# Fitting an antibody to a mixed surface on a uracil DNA glycosylase

This site asks a binder to cover greasy and polar groups at once. Prolines, alanines and aromatic rings lie beside charged side chains and exposed backbone, and burying a polar group without giving it a partner usually costs energy.

The target is a bacterial protein of the uracil DNA glycosylase superfamily: MPTLSQIKNAIMADPQNRTFTERGIEPLFAAPTSARINIVGQAPGVKAEQTRLYWNDKSGDRLREWLGVDREIFYHSDLFAVIPMDFYYPGKGKSGDLPPRKGFAEKWHPHILADLPNIELTILIGHYAQKYYLPENTLNVTETVKIT

The starting antibody Fv is: VH: DVQLQESGPSLVKPSQTLSLTCSVTGDSVSSMIWSWIRKFPGNRLEYMGFVDHYGIPSYNPSLKSRISITRDTSKNQYYLDLNSVTTEDTATYYCANFHLEYWGQGTLVTVSA VL: DIVLTQSPATLSVTPGNSVSLSCRASQSVITILHWYQQKSHESPRLLIKYASTLESGIPSRFSGSGSGTDFTLSINSVETEDFGMYFCQQGFAMPYTFGGGTKLEIK

Here is the predicted structure of the unmutated complex.
Amino acid sequence: MPTLSQIKNAIMADPQNRTFTERGIEPLFAAPTSARINIVGQAPGVKAEQTRLYWNDKSGDRLREWLGVDREIFYHSDLFAVIPMDFYYPGKGKSGDLPPRKGFAEKWHPHILADLPNIELTILIGHYAQKYYLPENTLNVTETVKIT
Amino acid sequence: DVQLQESGPSLVKPSQTLSLTCSVTGDSVSSMIWSWIRKFPGNRLEYMGFVDHYGIPSYNPSLKSRISITRDTSKNQYYLDLNSVTTEDTATYYCANFHLEYWGQGTLVTVSA
Amino acid sequence: DIVLTQSPATLSVTPGNSVSLSCRASQSVITILHWYQQKSHESPRLLIKYASTLESGIPSRFSGSGSGTDFTLSINSVETEDFGMYFCQQGFAMPYTFGGGTKLEIK
Repeated sequence: MPTLSQIKNAIMADPQNRTFTERGIEPLFAAPTSARINIVGQAPGVKAEQTRLYWNDKSGDRLREWLGVDREIFYHSDLFAVIPMDFYYPGKGKSGDLPPRKGFAEKWHPHILADLPNIELTILIGHYAQKYYLPENTLNVTETVKIT
Repeated sequence: DVQLQESGPSLVKPSQTLSLTCSVTGDSVSSMIWSWIRKFPGNRLEYMGFVDHYGIPSYNPSLKSRISITRDTSKNQYYLDLNSVTTEDTATYYCANFHLEYWGQGTLVTVSA
Repeated sequence: DIVLTQSPATLSVTPGNSVSLSCRASQSVITILHWYQQKSHESPRLLIKYASTLESGIPSRFSGSGSGTDFTLSINSVETEDFGMYFCQQGFAMPYTFGGGTKLEIK
């Protein structure tokens, strides 16, 4: 589908992401149309940014172990969509990584989700994903699982 | 083949709530994002909002306190409620998917005393 | 809100001639700009998505171009069935907005 590629290009061309694009940094997300499981995390960490691969760190090792899948299945089976609250590493703050940028998910998630008709399970990882997706408690997807 | 059809009253009195139903066939309401659009006399189109497959709505800020978009997955339907209508809400109302590829036939709603 | 200004408001053309319709956005919408046709008593029909991608089933005489703020819908060799209203729509920022339309009519 050309739609996902066009959305990725629009994200990279958005002035709000200009400094990332000028540094050669691409948005880290995955949305294969056949995906049945959507993983919504907070934002890529510094290692994910450096390696250009989402969940490519110790947190990702734990996630894959919990899911019962290896790296091949996680990255290449098209079973998973990975749609974090910010597709870019927001940088370091005083006591850890900065939070995902406000407004990023509201702007971009609808465009990504519109082409994911097969999602059966959504995994919300962390406070920001849960706050965004659970405040109305009217989720009508097949299943929603939250992880702190 | 996705098909959408609006239904509801064609006449609503001022200050009442305009309530419309979109019936979806050929796809599941729970698996996609669904929109409401209206066309005023004089050919002005307005995007009203959508509801995603998580049931989370997003609304045109101009309608913020008056609009509700909801769905019933067991009936494969989604709904528009527009509160406190005035004659300025007279329009043809359409349901459509998020990408606006599939549209209902539209239903004219007149707001008149 | 992002305002889309379409020009001209009305375009009169003899069948067989080619036309171009303009849509200008008040701020960049990158390429998230779509074109629709609406004939009398019908629902809008998607023609072009993402500025230049022809929707399946739309005749190849339709084409789109542009990015950022300036967009064009072109119709090569207009046919009698092409007369009606044409709207552009941006999907970049909520609220998504439509242009005011261009009426294409027979000269």

Heavy and light chain residues carry the prefixes H: and L:, target residues have none, and numbering is sequential along each chain. All structures and binding changes here are computed predictions, not laboratory observations. Each round is compared with the parent, the best design so far.

## Around the heavy chain's first two loops

What does H:Ile56Leu do? The predicted effect is neutral, and the parent stays. In CDR-H2, isoleucine rests against Tyr133, whereas leucine lies against neighbouring Tyr132. Trading one aromatic partner for another seems an even exchange.

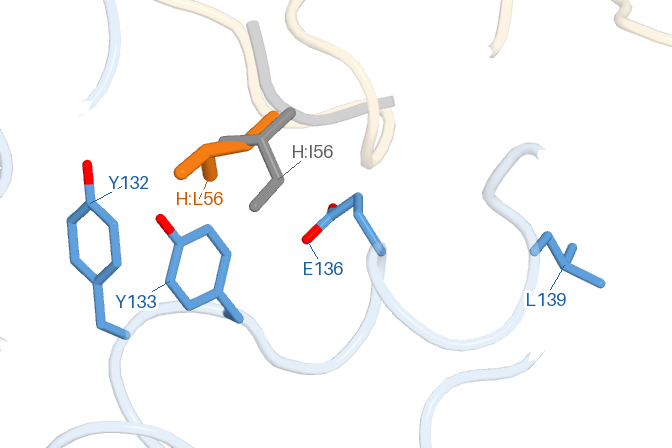
H:Ile56Leu near Tyr132 and Tyr133, with the old side chain gray, the new one orange and target residues blue. These views use one predicted model apiece and draw its polar contacts as dashes; a bond that most other predictions lack is treated as absent in the text.

How does H:Ser31Trp + L:Tyr50Asn fare? It has a strongly negative predicted effect and is dropped. In the parent, H:Ser31 of CDR-H1 touches Pro117, while L:Tyr50 of CDR-L2 covers Thr3, Gln6 and Ile7. The variant cannot be placed reliably. Tryptophan may crowd the proline, or asparagine may leave the helix uncovered, but the pair cannot be disentangled.

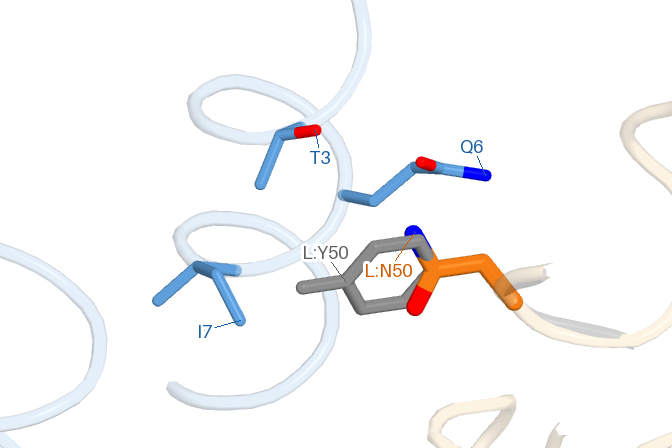
L:Tyr50Asn overlaid on the parent's pose, beside Thr3, Gln6 and Ile7.

What about H:His53Phe? The predicted effect is large and negative, so the parent stands. This CDR-H2 histidine leans on Leu113, which might seem to invite a greasier ring, yet phenylalanine yields no dependable complex. Its lack of polar atoms may be a liability here.

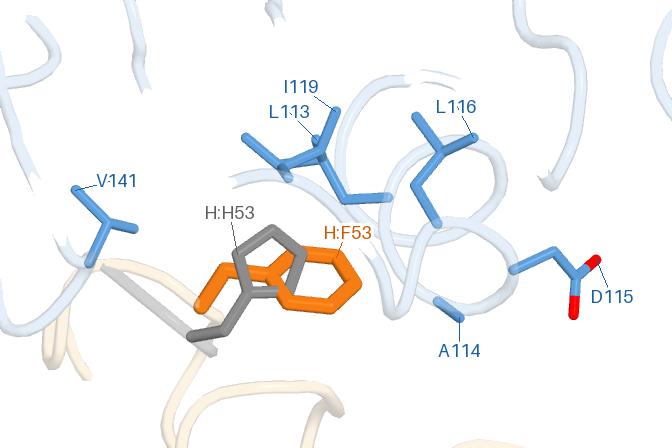
H:His53Phe overlaid on the parent's pose, near Leu113, Ala114 and Leu116.

## Heavy chain loops along the target's helices

What follows from H:Val29Ile + H:His99Tyr? The model predicts a sharply negative effect, and neither mutation is kept. H:Val29 in CDR-H1 has no lasting target contact, while H:His99 in CDR-H3 touches Ala114 and hydrogen-bonds to Asp115. With no trustworthy structure for the variant, losing that bond is a plausible cause, though isoleucine could also disturb its own loop.

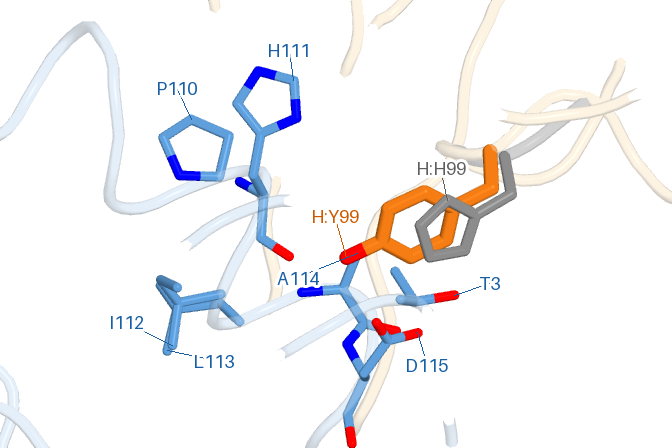
H:His99Tyr overlaid on the parent's pose, near Ala114 and Asp115.

And H:Tyr54Leu + H:Phe98Glu? This pair is discarded after a heavily negative predicted effect. H:Tyr54 in CDR-H2 hydrogen-bonds to Asn38 and Thr122 and lies against Tyr133. H:Phe98 in CDR-H3 covers Pro110, His111 and Ala114. The variant's placement is uncertain. Leucine cannot make those bonds, and glutamate brings charge to a largely nonpolar patch, so either could be responsible.

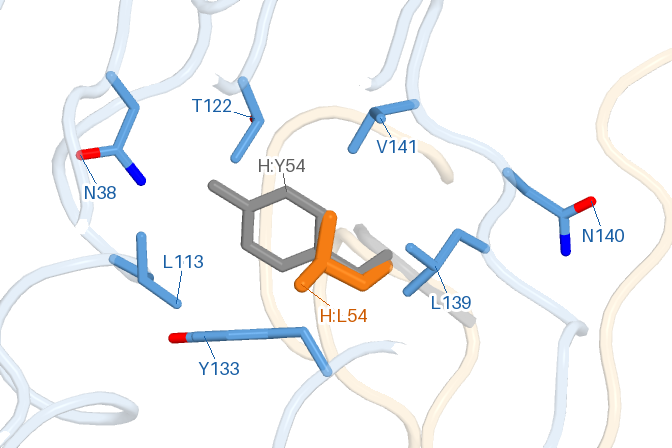
H:Tyr54Leu overlaid on the parent's pose, near Asn38, Thr122 and Tyr133.

## The light chain's edge and the region around His111

What comes of L:Thr31Asn? The predicted effect is positive, and the variant becomes the parent. Threonine in CDR-L1 has no steady partner, but asparagine hydrogen-bonds to the backbone of Gln6, probably because its amide reaches farther. Next door, L:Ile32 gains contact with His111.

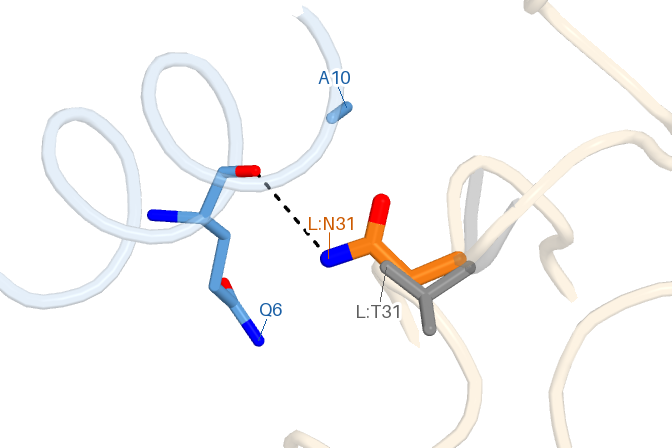
L:Thr31Asn beside Gln6 and Ala10.

How does the design respond to H:Phe98Ile? A strongly negative effect is predicted, so phenylalanine stays. Its ring spans Pro110, His111 and Ala114, and with isoleucine the model finds no convincing arrangement. Hydrophobicity alone appears insufficient, and the broad, flat shape probably matters.

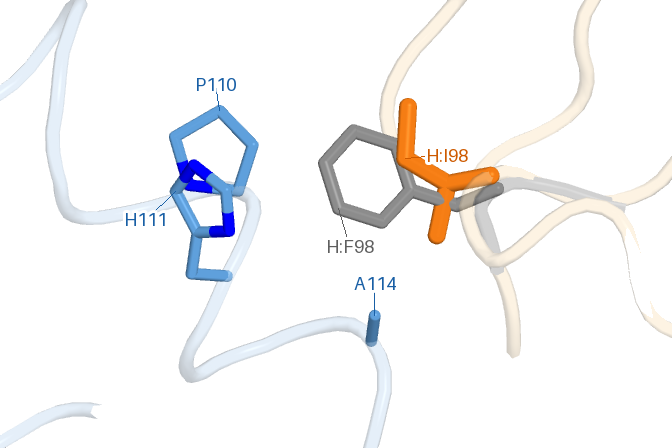
H:Phe98Ile overlaid on the parent's pose, near Pro110, His111 and Ala114.

What happens with L:Phe92Tyr? The predicted effect is negligible, leaving the parent in place. Phenylalanine in CDR-L3 lies against Asp14, Lys107 and Trp108. Tyrosine adds hydrogen bonds to the first two but loses Trp108, and L:Ile32 loses His111. The new bonds may merely offset the lost packing.

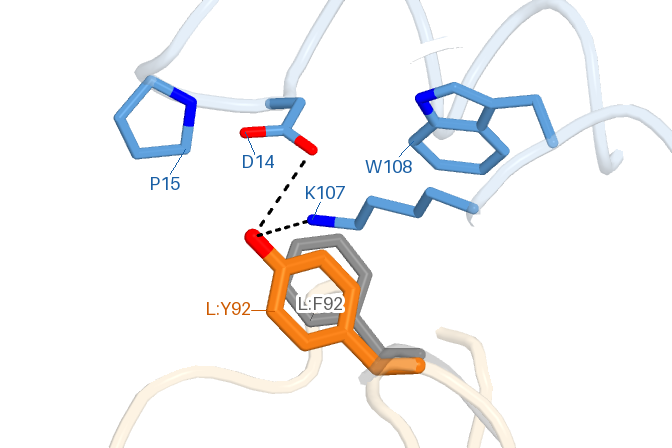
L:Phe92Tyr among Asp14, Lys107 and Trp108.

Where does H:Phe50Asp + L:Tyr96Val lead? It leads to a large negative predicted effect and is set aside. H:Phe50 in CDR-H2 sits on Pro110, L:Tyr96 in CDR-L3 only grazes His111, and the variant has no reliable docking position. Aspartate is a poor chemical match for proline, though shrinking the tyrosine could also unsettle the junction between the antibody chains.

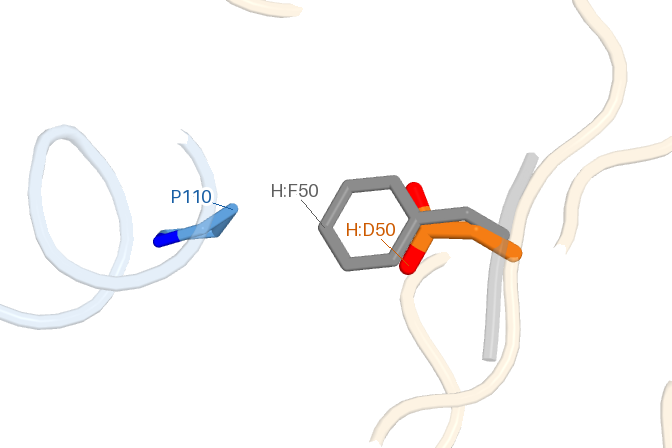
H:Phe50Asp overlaid on the parent's pose, beside Pro110.

What is the result of H:His99Lys + L:Gly91Ser? With a positive predicted effect, both mutations enter the parent. Lysine keeps the Ala114 contact and replaces histidine's hydrogen bond to Asp115 with a salt bridge. Serine in CDR-L3 retains glycine's backbone hydrogen bond to His111, while L:Ile32 loses its contact there. Charge pairing is an appealing explanation, but neither mutation is tested alone.

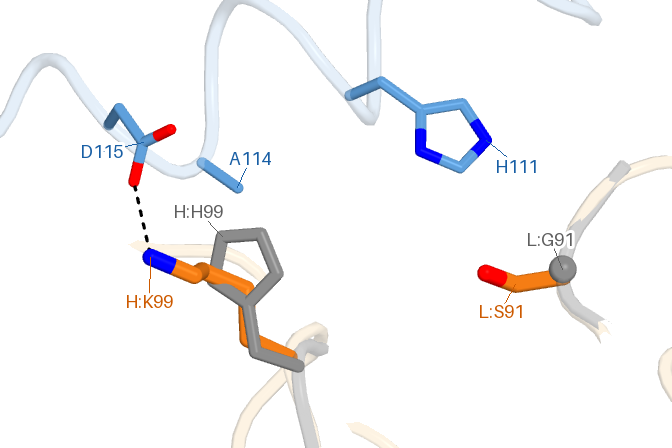
H:His99Lys + L:Gly91Ser near His111, Ala114 and Asp115.

## The rim, Leu113 and Asp115

What does H:Gly55Arg + L:Lys49His bring? The predicted effect is neutral, and the pair is not adopted. Neither original residue, in CDR-H2 and the light framework respectively, holds a steady target contact. Arginine just brushes Asn140, and histidine does likewise with Gln6. L:Tyr50 gains a hydrogen bond to His111, with no evident net benefit.

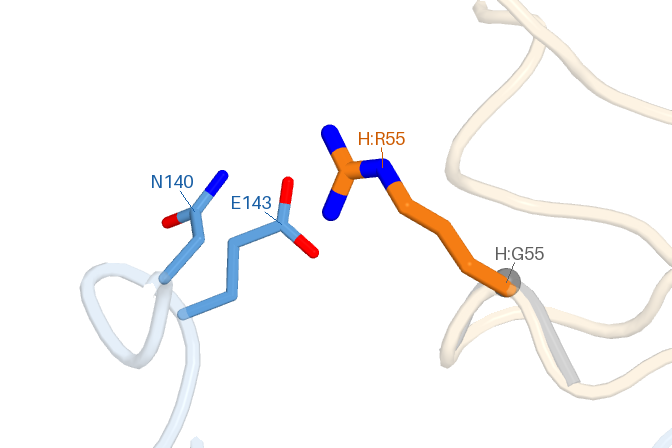
H:Gly55Arg near Asn140 and Glu143.

How does H:His53Gln turn out? Its predicted effect is positive, making it the new parent. By now histidine both rests on Leu113 and hydrogen-bonds to its backbone. Glutamine keeps the bond and gives up the packing, while H:Ile33 and H:Tyr54 gain contact with Leu113. A flexible polar side chain may let these neighbours settle closer.

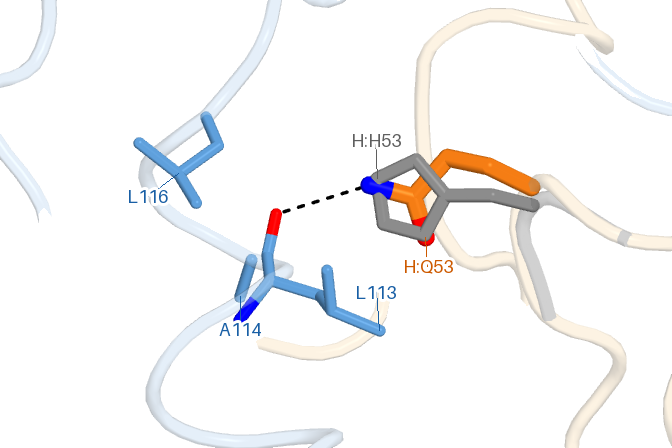
H:His53Gln near Leu113, Ala114 and Leu116.

What does H:Lys99Thr change? The prediction is a strongly negative effect, so lysine remains. Lysine touches Ala114 and pairs with Asp115, whereas the threonine variant gives no credible complex. Short and uncharged, threonine probably cannot reach the aspartate as lysine and histidine do.

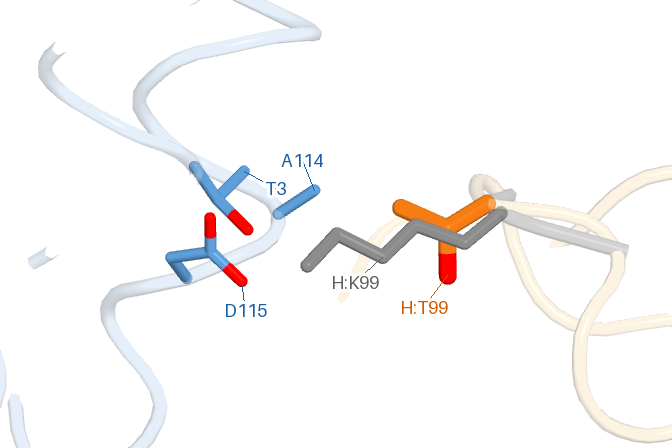
H:Lys99Thr overlaid on the parent's pose, near Ala114 and Asp115.

And H:Gln53Ser? Essentially no effect is predicted, and glutamine is retained. Serine loses the backbone hydrogen bond and only skims Leu113 and Asn140. That bond therefore seems dispensable. Taken with the histidine and phenylalanine results, this suggests that the position prefers a polar side chain without a bulky ring.

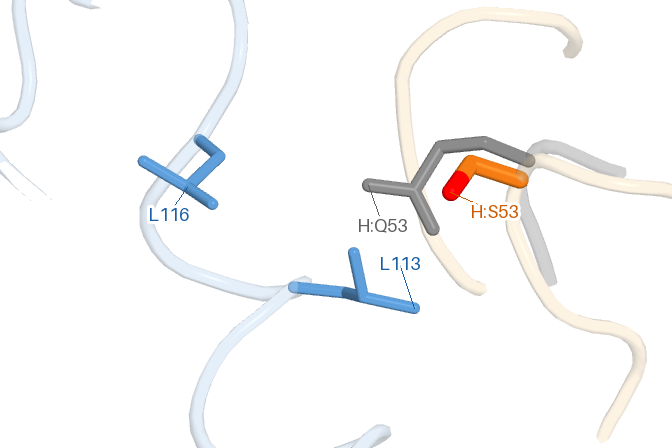
H:Gln53Ser beside Leu113 and Leu116.

What comes of H:Lys99Leu? The predicted effect is steeply negative, and the parent is unchanged. The Ala114 contact and Asp115 salt bridge disappear, and the antibody shifts, leaving leucine faintly touching Gly103. H:Ile33 and H:Gln53 lose their hold on Leu113, and H:Tyr54 loses its bond to Asn38. Pairing with Asp115 seems to help position the whole heavy chain.

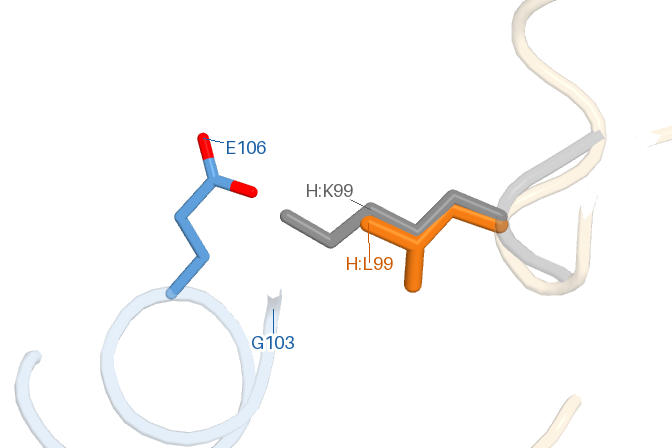
H:Lys99Leu near Gly103 and Glu106, with the parent overlaid on the variant's pose.

## What this target wants from a binder

The best design carries H:His53Gln + H:His99Lys + L:Thr31Asn + L:Gly91Ser. Their combined predicted effect relative to the start is large and positive, and the interface is modelled with confidence.

Its sequence is: VH: DVQLQESGPSLVKPSQTLSLTCSVTGDSVSSMIWSWIRKFPGNRLEYMGFVDQYGIPSYNPSLKSRISITRDTSKNQYYLDLNSVTTEDTATYYCANFKLEYWGQGTLVTVSA VL: DIVLTQSPATLSVTPGNSVSLSCRASQSVINILHWYQQKSHESPRLLIKYASTLESGIPSRFSGSGSGTDFTLSINSVETEDFGMYFCQQSFAMPYTFGGGTKLEIK

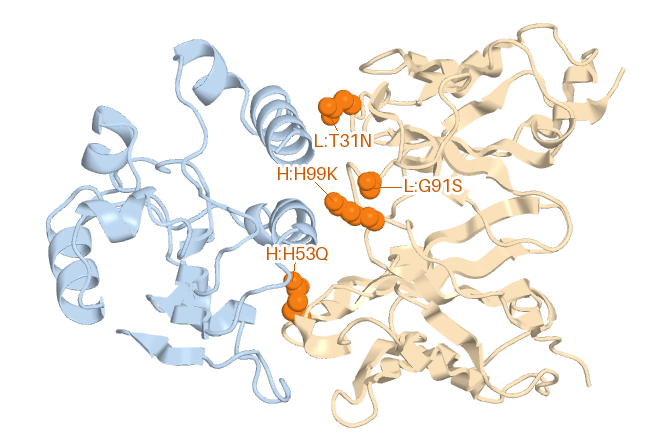
The final complex, with the target pale blue, the binder pale orange and side chains that differ from the start as orange spheres.

The predictions favor an aromatic ring at H:98 over Pro110, His111 and Ala114, and a side chain at H:99 that can bond to Asp115, with lysine in the best design. At H:53 they favor glutamine or serine. They also prefer asparagine at L:31, although its bond to Gln6 is not among the final contacts.

They support keeping H:Phe50 on Pro110, H:Tyr54 bonded to Asn38 and Thr122, and L:Tyr50 along the first helix, though these are changed only in paired mutations. H:56 accepts isoleucine or leucine, and L:92 accepts phenylalanine or tyrosine.

The predictions argue against phenylalanine at H:53, isoleucine at H:98, and threonine or leucine at H:99. Extra hydrogen bonds do not guarantee a predicted gain, particularly when packing is lost to make them.